A binder for this site on a bacterial HEPN domain-containing protein has to cover a mostly helical surface where acidic side chains lie among tyrosines and other hydrophobic residues. Covering the nonpolar groups is generally favorable, but taking water from a carboxylate is costly unless a polar partner replaces it. All structures and outcomes here are computed, and none has been checked by experiment.

Target sequence: MNRHERLKISQDYVNEAKELISFGVETHYIMNALYYSMFNAVLAVLDIDDFSGYTHDKIFEVFDEKLVKKKKFPEELFDSLKFARTFRHKCDDDSSCELVPEPTLDEVQSLYPKVIDFLSVSVQLSQ

Starting nanobody (VHH): QVQLVESGGGLVQAGGSLRLSCAASGSISRFFNIGWYRQAPGKERELVAAIRLIDGDIYYADSVKGRFTISRDNAKNTVYLQMNSLKPEDTAVYYCAAKEYGREDPYWGQGTQVTVSS

Predicted complex (target, then binder):
Amino acid sequence: MNRHERLKISQDYVNEAKELISFGVETHYIMNALYYSMFNAVLAVLDIDDFSGYTHDKIFEVFDEKLVKKKKFPEELFDSLKFARTFRHKCDDDSSCELVPEPTLDEVQSLYPKVIDFLSVSVQLSQ
Amino acid sequence: QVQLVESGGGLVQAGGSLRLSCAASGSISRFFNIGWYRQAPGKERELVAAIRLIDGDIYYADSVKGRFTISRDNAKNTVYLQMNSLKPEDTAVYYCAAKEYGREDPYWGQGTQVTVSS
């Protein structure tokens, strides 16, 4: 999946999140859409076609080193990605899962415009 | 251009089961998501269940959790809603809707009536 496909999918995720907010959907489901919007935007900026064999944390370390620490990407928007990451379910195996907090509606609604900005900057950097 | 055809609705007694089908005229892999909506007379349409096909993430409304199951059969280009332990308040017209990648406007089916008697 190339960088332009990644940006289109990123837009699809954030559009879904907007719709889900309007339907009053469960906040965890909305937060997952917001997270995946930003994650696909990161893959696009880094021009990663196949991220198999990498953890999300490794991808974010590379993004931080190449973009955020170099002041090519706003730290506040990267903080939004890290914030959304805290709501993801993480399992080591079938018998070991971390408890995942449920985001509040206020957290989801305040994150939405930051995800829009995240995607906007990512589009600019991928041109 | 894309047609969605719902089937499997009908009259059932409370506690019963139905399986709804949403057959697409083309491959369902072209869709970002597919969802089941319902609308009772005089009420707004509500999202009941959805599957995001790109990542397999599934949503259920609180009112149907543990009773309804959404699934897909890519070979048949069909999405299913298995509805168990049906209640009179599940009575509605059920619609499937699918959103294509890069489009904001979903495709809608014609709807199928589900009636649950006490």

Numbering is sequential along each chain and follows no antibody scheme. In the starting model, binder F32 in CDR1 lies against target D12, Y13 and E16. Binder R52, K99 and K65 form salt bridges with target E16, E19 and E26, respectively, and framework Y37 rests on target F23. A script chooses the mutations and applies them to the baseline, the best design so far.

Variant 1 carries N33R in CDR1, and predicted affinity is essentially unchanged. The asparagine hydrogen bonds to target E16, whereas the longer, charged arginine lies along E16 and forms salt bridges with it and E19. Binder Y37 and Y59 gain hydrogen bonds, but binder R52 leaves target Y29 and binder Y59 leaves target E26. The gains and losses may cancel. The starting design remains the baseline.

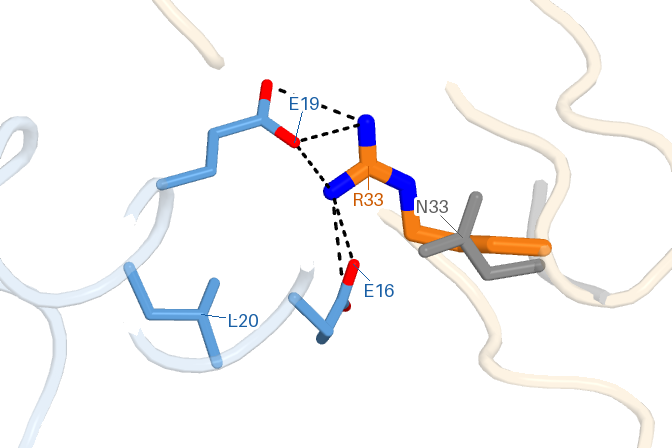
N33R near target E16, E19 and L20, with the old side chain gray, the new one orange and target residues blue. Each close-up shows one of several predicted models, with close polar atoms joined by dashes; the discussion ignores those that don't recur across predictions.

Variant 2 combines F32G, N33Q, D55Y and Y101H across the three CDRs. Predicted affinity falls sharply, and the complex has no reliable arrangement. Glycine removes the ring that covers target D12, Y13 and E16, while a bulky tyrosine replaces the aspartate that hydrogen bonds to Y13. Either could matter, but the effects cannot be separated.

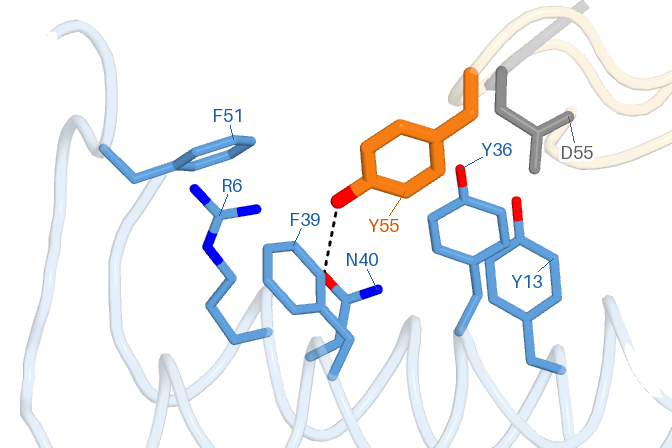
D55Y with target R6, Y13, Y36, F39, N40 and F51.

Variant 3, with F32T, D55R, Y101F and R103K, is expected to be a much weaker binder. Its placement is too uncertain to assign contacts. Threonine offers less packing surface than phenylalanine, and D55R reverses the charge beside target Y13. These seem likelier causes than the conservative CDR3 changes near target I9 and D12, though none is isolated.

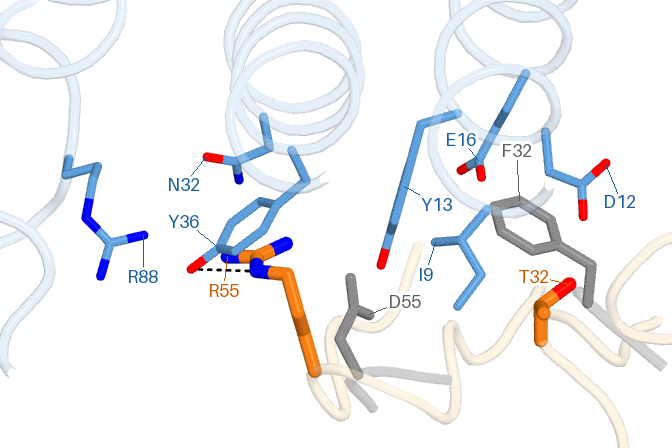
D55R and F32T among target residues including D12, Y13, E16 and Y36.

Variant 4 introduces F32R, D55S, D57N and Y101A, and the modelled interaction gets far weaker. No dependable binding mode emerges. In the baseline, binder F32 and Y101 lay rings against target Y13 and I9, while binder D55 and D57 hydrogen bond to target Y13 and N32. Losing the rings while altering these polar partners probably removes too much support.

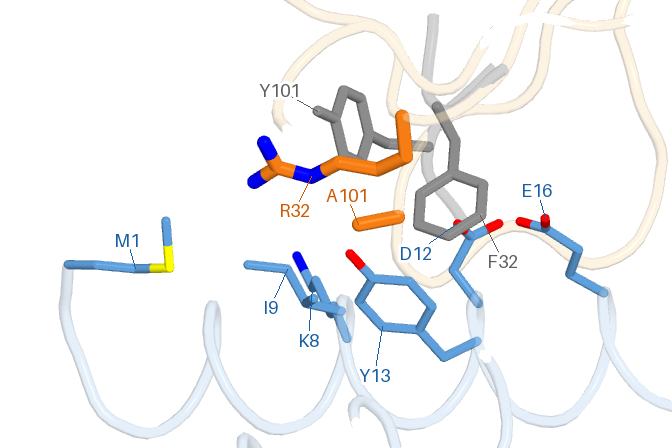
F32R and Y101A beside target M1, K8, I9, D12, Y13 and E16.

In variant 5, F32I, N33I, I58P and R103I bring a large decrease in predicted affinity. The nanobody has no well-defined position on the target. Isoleucine at binder position 33 cannot keep the side-chain hydrogen bond to target E16, and at 32 it replaces a flat ring with a branched group. Binder I58 and R103 only graze the target, although proline could distort CDR2.

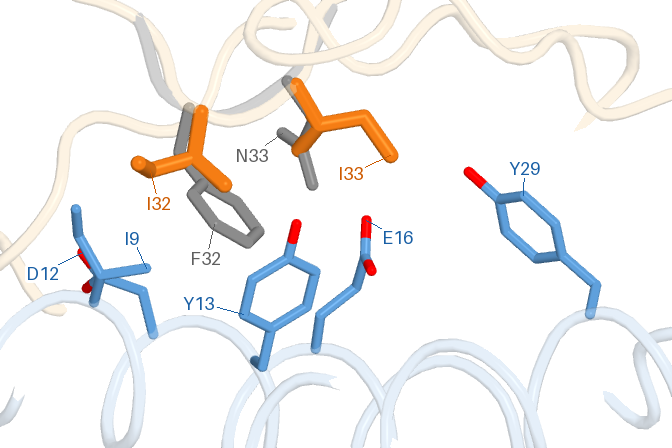
F32I and N33I laid onto the earlier design's pose, with target I9, D12, Y13, E16 and Y29.

Variant 6 makes F32S, I58K, Y59W and Y101S. Predicted affinity falls steeply, leaving no trustworthy model of the contacts. Serines replace rings that cover the target helix around I9 and Y13, and tryptophan enlarges the binder residue lying against target V25, E26 and Y29. Lost packing and new crowding are both plausible. The baseline is still the starting design.

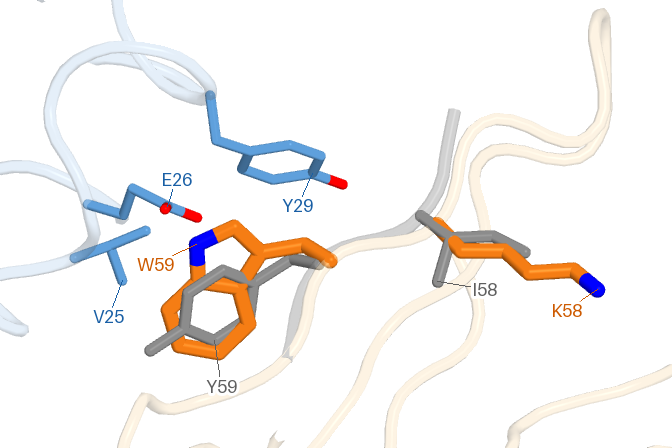
Y59W and I58K laid onto the earlier design's pose, with target V25, E26 and Y29.

Variant 7 combines R30S, N33R, I58K and Y101R, and predicted affinity increases. Binder R33 again pairs with target E16 and E19, and binder R101 keeps the tyrosine's contact with target I9, presumably through its aliphatic stem. Binder S30 has no stable partner, and K58 only brushes target Y29. Elsewhere, binder Y37 and R52 gain hydrogen bonds to target E19 and N32, while binder D57 and Y59 lose some packing.

The added positive charge may suit this acidic surface, but N33R alone makes no clear difference, so the gain belongs to the combination. All four mutations enter the baseline.

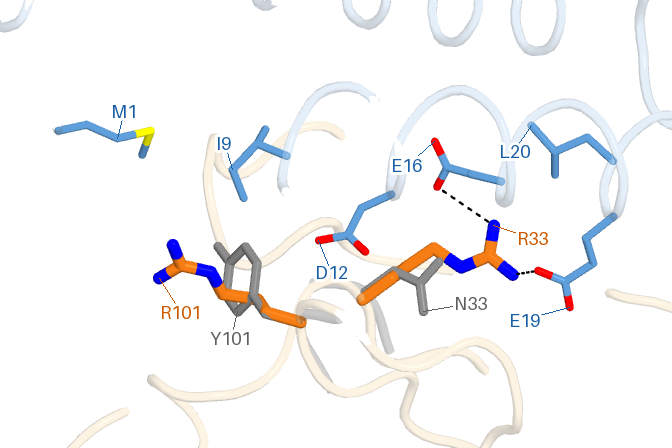
N33R and Y101R with target M1, I9, D12, E16, E19 and L20.

Variant 8 carries F32G alone, and the modelled interaction gets much weaker. Without the ring against target D12, Y13 and E16, the nanobody cannot be placed with confidence. Lost packing is the likely reason, perhaps compounded by a more flexible CDR1. This isolates binder F32 and suggests that its replacement contributes to the losses in variants 2 through 6.

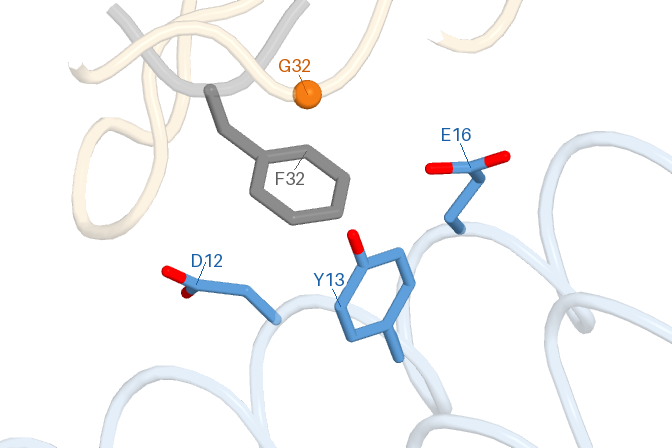
F32G beside target D12, Y13 and E16.

With G102L in CDR3, variant 9 is expected to be a far weaker binder. The glycine backbone hydrogen bonds to target D12. Leucine loses that bond and touches target K8 instead, while binder R33 loses its packing against target E16. A bulky side chain probably keeps the loop backbone from approaching the carboxylate, so glycine stays.

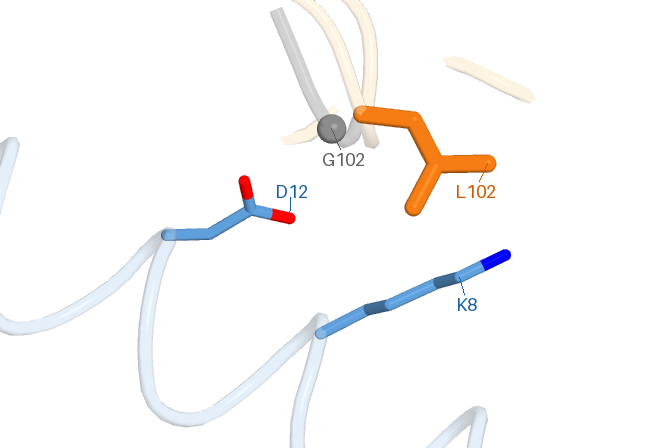
G102L beside target K8 and D12.

Variant 10 makes I34V in CDR1, and predicted affinity decreases. Neither residue has a persistent contact with the target, but neighboring binder R33 no longer lies closely against target E16. Removing a methyl group may loosen the support beneath CDR1, an indirect effect that the contacts cannot establish.

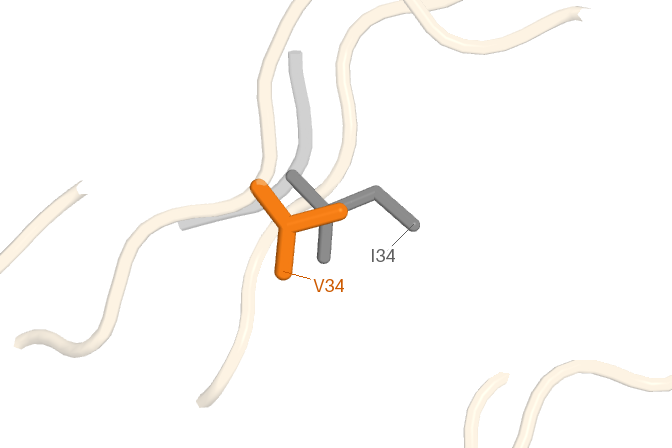
I34V, with no target residue close enough to be drawn.

Variant 11 introduces F32P, R33I, D55E and Y59I. The modelled interaction gets far weaker, and its geometry is unresolved. The mutations remove both the ring over target Y13 and the binder R33 charge that pairs with target E16 and E19. Those losses could suffice, so little can be inferred about the CDR2 changes beside target Y13, V25 and Y29.

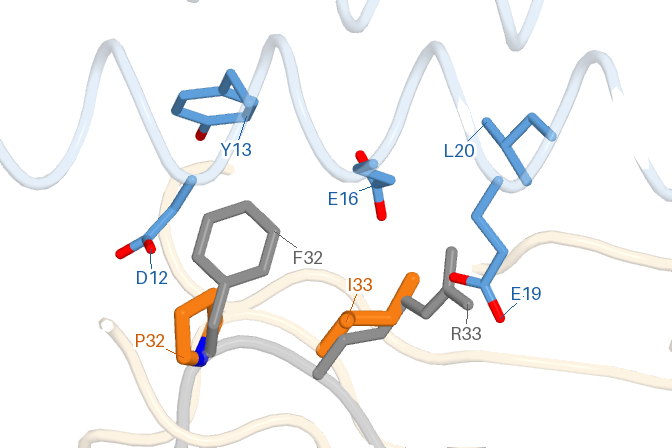
R33I and F32P laid onto the earlier design's pose, with target D12, Y13, E16, E19 and L20.

In variant 12, F32V, R52N, Y59V and R101I produce a large fall in predicted affinity. No credible pose remains. Besides lacking the F32 ring, the binder now has a short, neutral residue at position 52 that cannot form the salt bridge to target E16. This obscures any effect of the changes facing target V25, Y29 and I9.

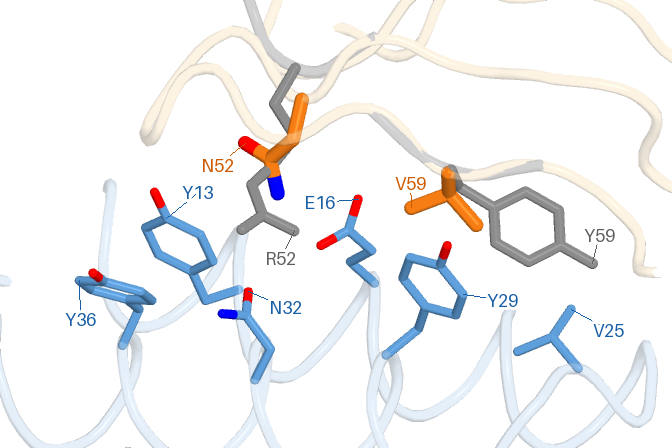
R52N and Y59V laid onto the earlier design's pose, with target Y13, E16, V25, Y29, N32 and Y36.

Variant 13 carries L53I in CDR2, and predicted affinity holds about level. Neither isomer engages the target consistently. Binder D57 takes over from R52 in hydrogen bonding to target N32, and binder R33 loses packing against target E16, apparently with little net effect. Variant 7 remains the baseline.

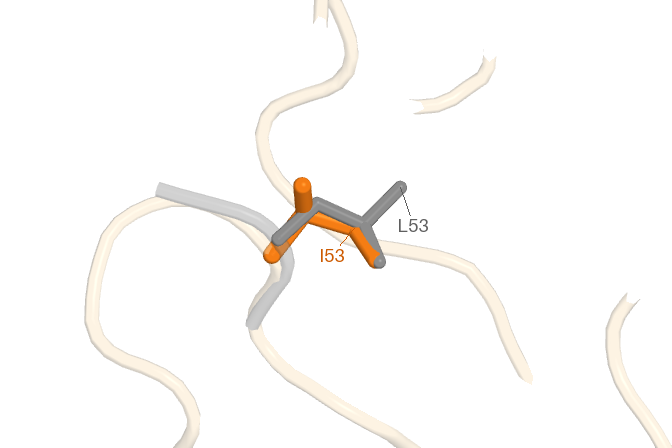
L53I, with no target residue near enough to show.

Variant 14 makes D57T in CDR2, and predicted affinity rises. The aspartate only skims target N32, and threonine has no lasting target contact, so direct contacts do not explain the gain. Nearby, binder Y59 leaves target V25 to pack against and hydrogen bond with target E16, while binder R52 loses its E16 packing. Removing a negative charge near an acidic surface may help, as may this rearrangement. D57T joins the baseline.

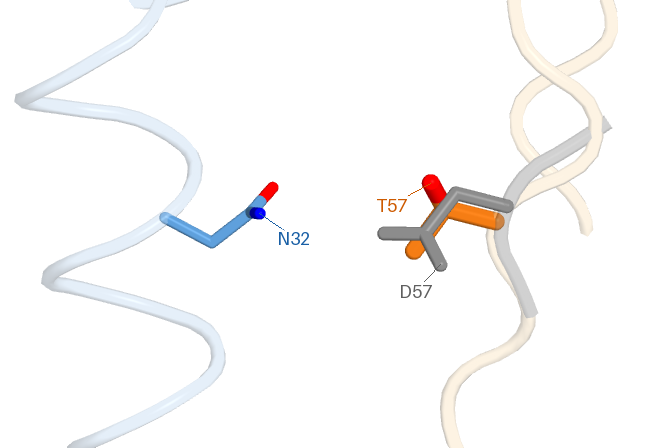
D57T near target N32.

Variant 15, carrying Y59V in CDR2, is expected to be a stronger binder. The tyrosine hydrogen bonds to target E16 and lies against E16, L20 and Y29, whereas valine sits against target V25 and Y29. A compact nonpolar group may fit this patch better, and the hydroxyl may be dispensable because binder R33 and R52 already pair with target E16. The same mutation appears in variant 12, which shows how accompanying changes can hide a useful one. Y59V is carried forward.

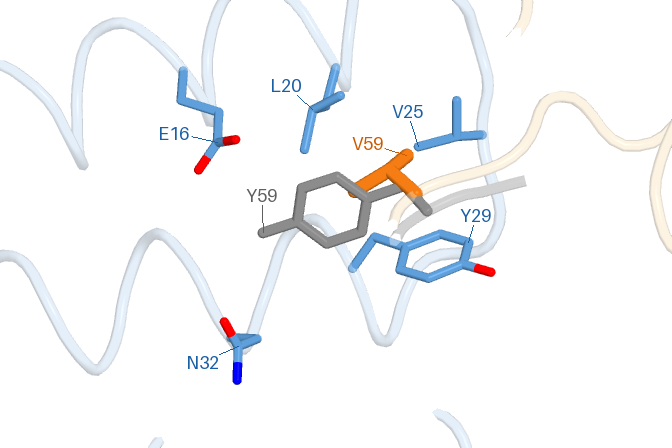
Y59V with target E16, L20, V25, Y29 and N32.

Variant 16 introduces R52P in CDR2. Predicted affinity decreases greatly, and the model settles on no reliable complex. The arginine rests on target Y13, forms a salt bridge with target E16 and hydrogen bonds to target N32. Proline offers neither its reach nor its polar groups and may also strain the backbone, so both chemistry and conformation could contribute.

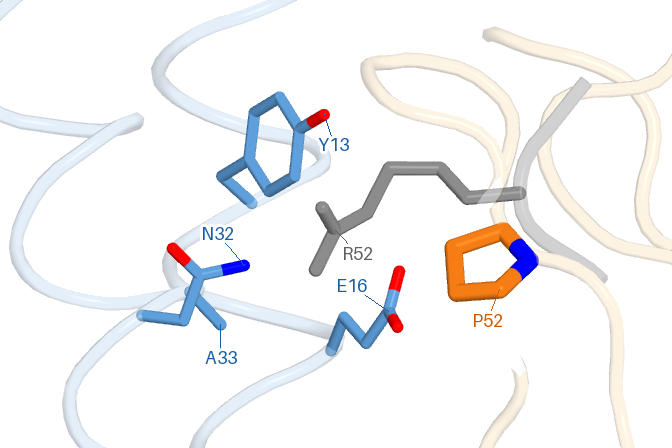
R52P with target Y13, E16, N32 and A33.

Variant 17 combines F32A, R33G, V59P and G102S, and the modelled interaction gets much weaker. New contacts cannot be assigned. CDR1 loses its ring over target Y13 and its salt bridges to target E16 and E19, which probably explains much of the result. The other mutations may disturb packing at target V25 and Y29 and the backbone bond to target D12. The baseline is unchanged.

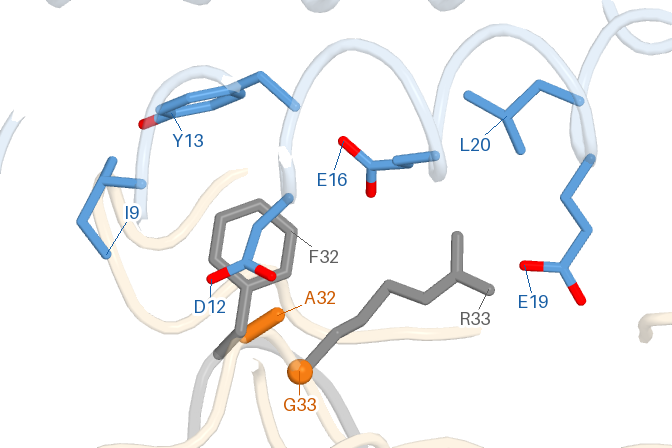
F32A and R33G laid onto the earlier design's pose, with target I9, D12, Y13, E16, E19 and L20.

The best design overall is variant 15, which carries R30S, N33R, D57T, I58K, Y59V and Y101R. Its interface is modelled with confidence, and its predicted affinity is far above that of the starting nanobody.

Final sequence: QVQLVESGGGLVQAGGSLRLSCAASGSISSFFRIGWYRQAPGKERELVAAIRLIDGTKVYADSVKGRFTISRDNAKNTVYLQMNSLKPEDTAVYYCAAKERGREDPYWGQGTQVTVSS

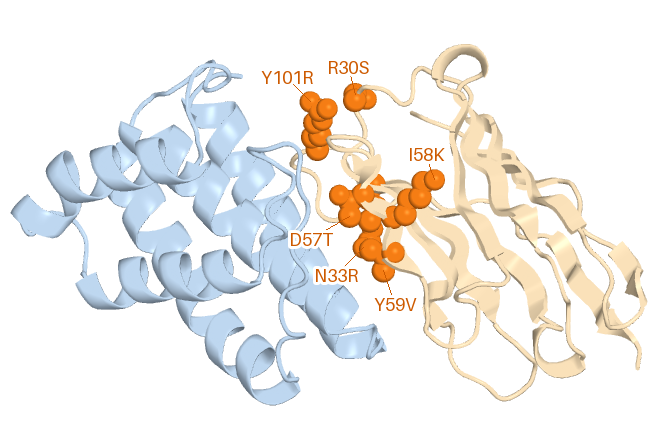
The whole final complex, with the target pale blue, the binder pale orange and side chains that differ from the start as orange spheres.

The predictions favor a binder that lays phenylalanine at position 32 across target D12, Y13 and E16 and meets the nearby carboxylates with positive charge. Arginines at binder positions 33 and 52 pair with target E16, and binder R33 and K99 pair with target E19. Glycine is favored at binder position 102, where the backbone reaches target D12. In CDR2, valine is preferred to tyrosine at 59, against target V25 and Y29, and neutral threonine to aspartate at 57. Binder I54 and R101 cover target I9, and framework Y37 and L47 cover target F23, though their individual contributions are untested.

The predictions disfavor proline at binder position 52, leucine's bulk at 102 and shortening I34, even though it has no steady target contact. Every variant lacking binder F32 has far lower predicted affinity. Only glycine is tested there alone, and no other aromatic residue is tried, so keeping phenylalanine is the best-supported choice.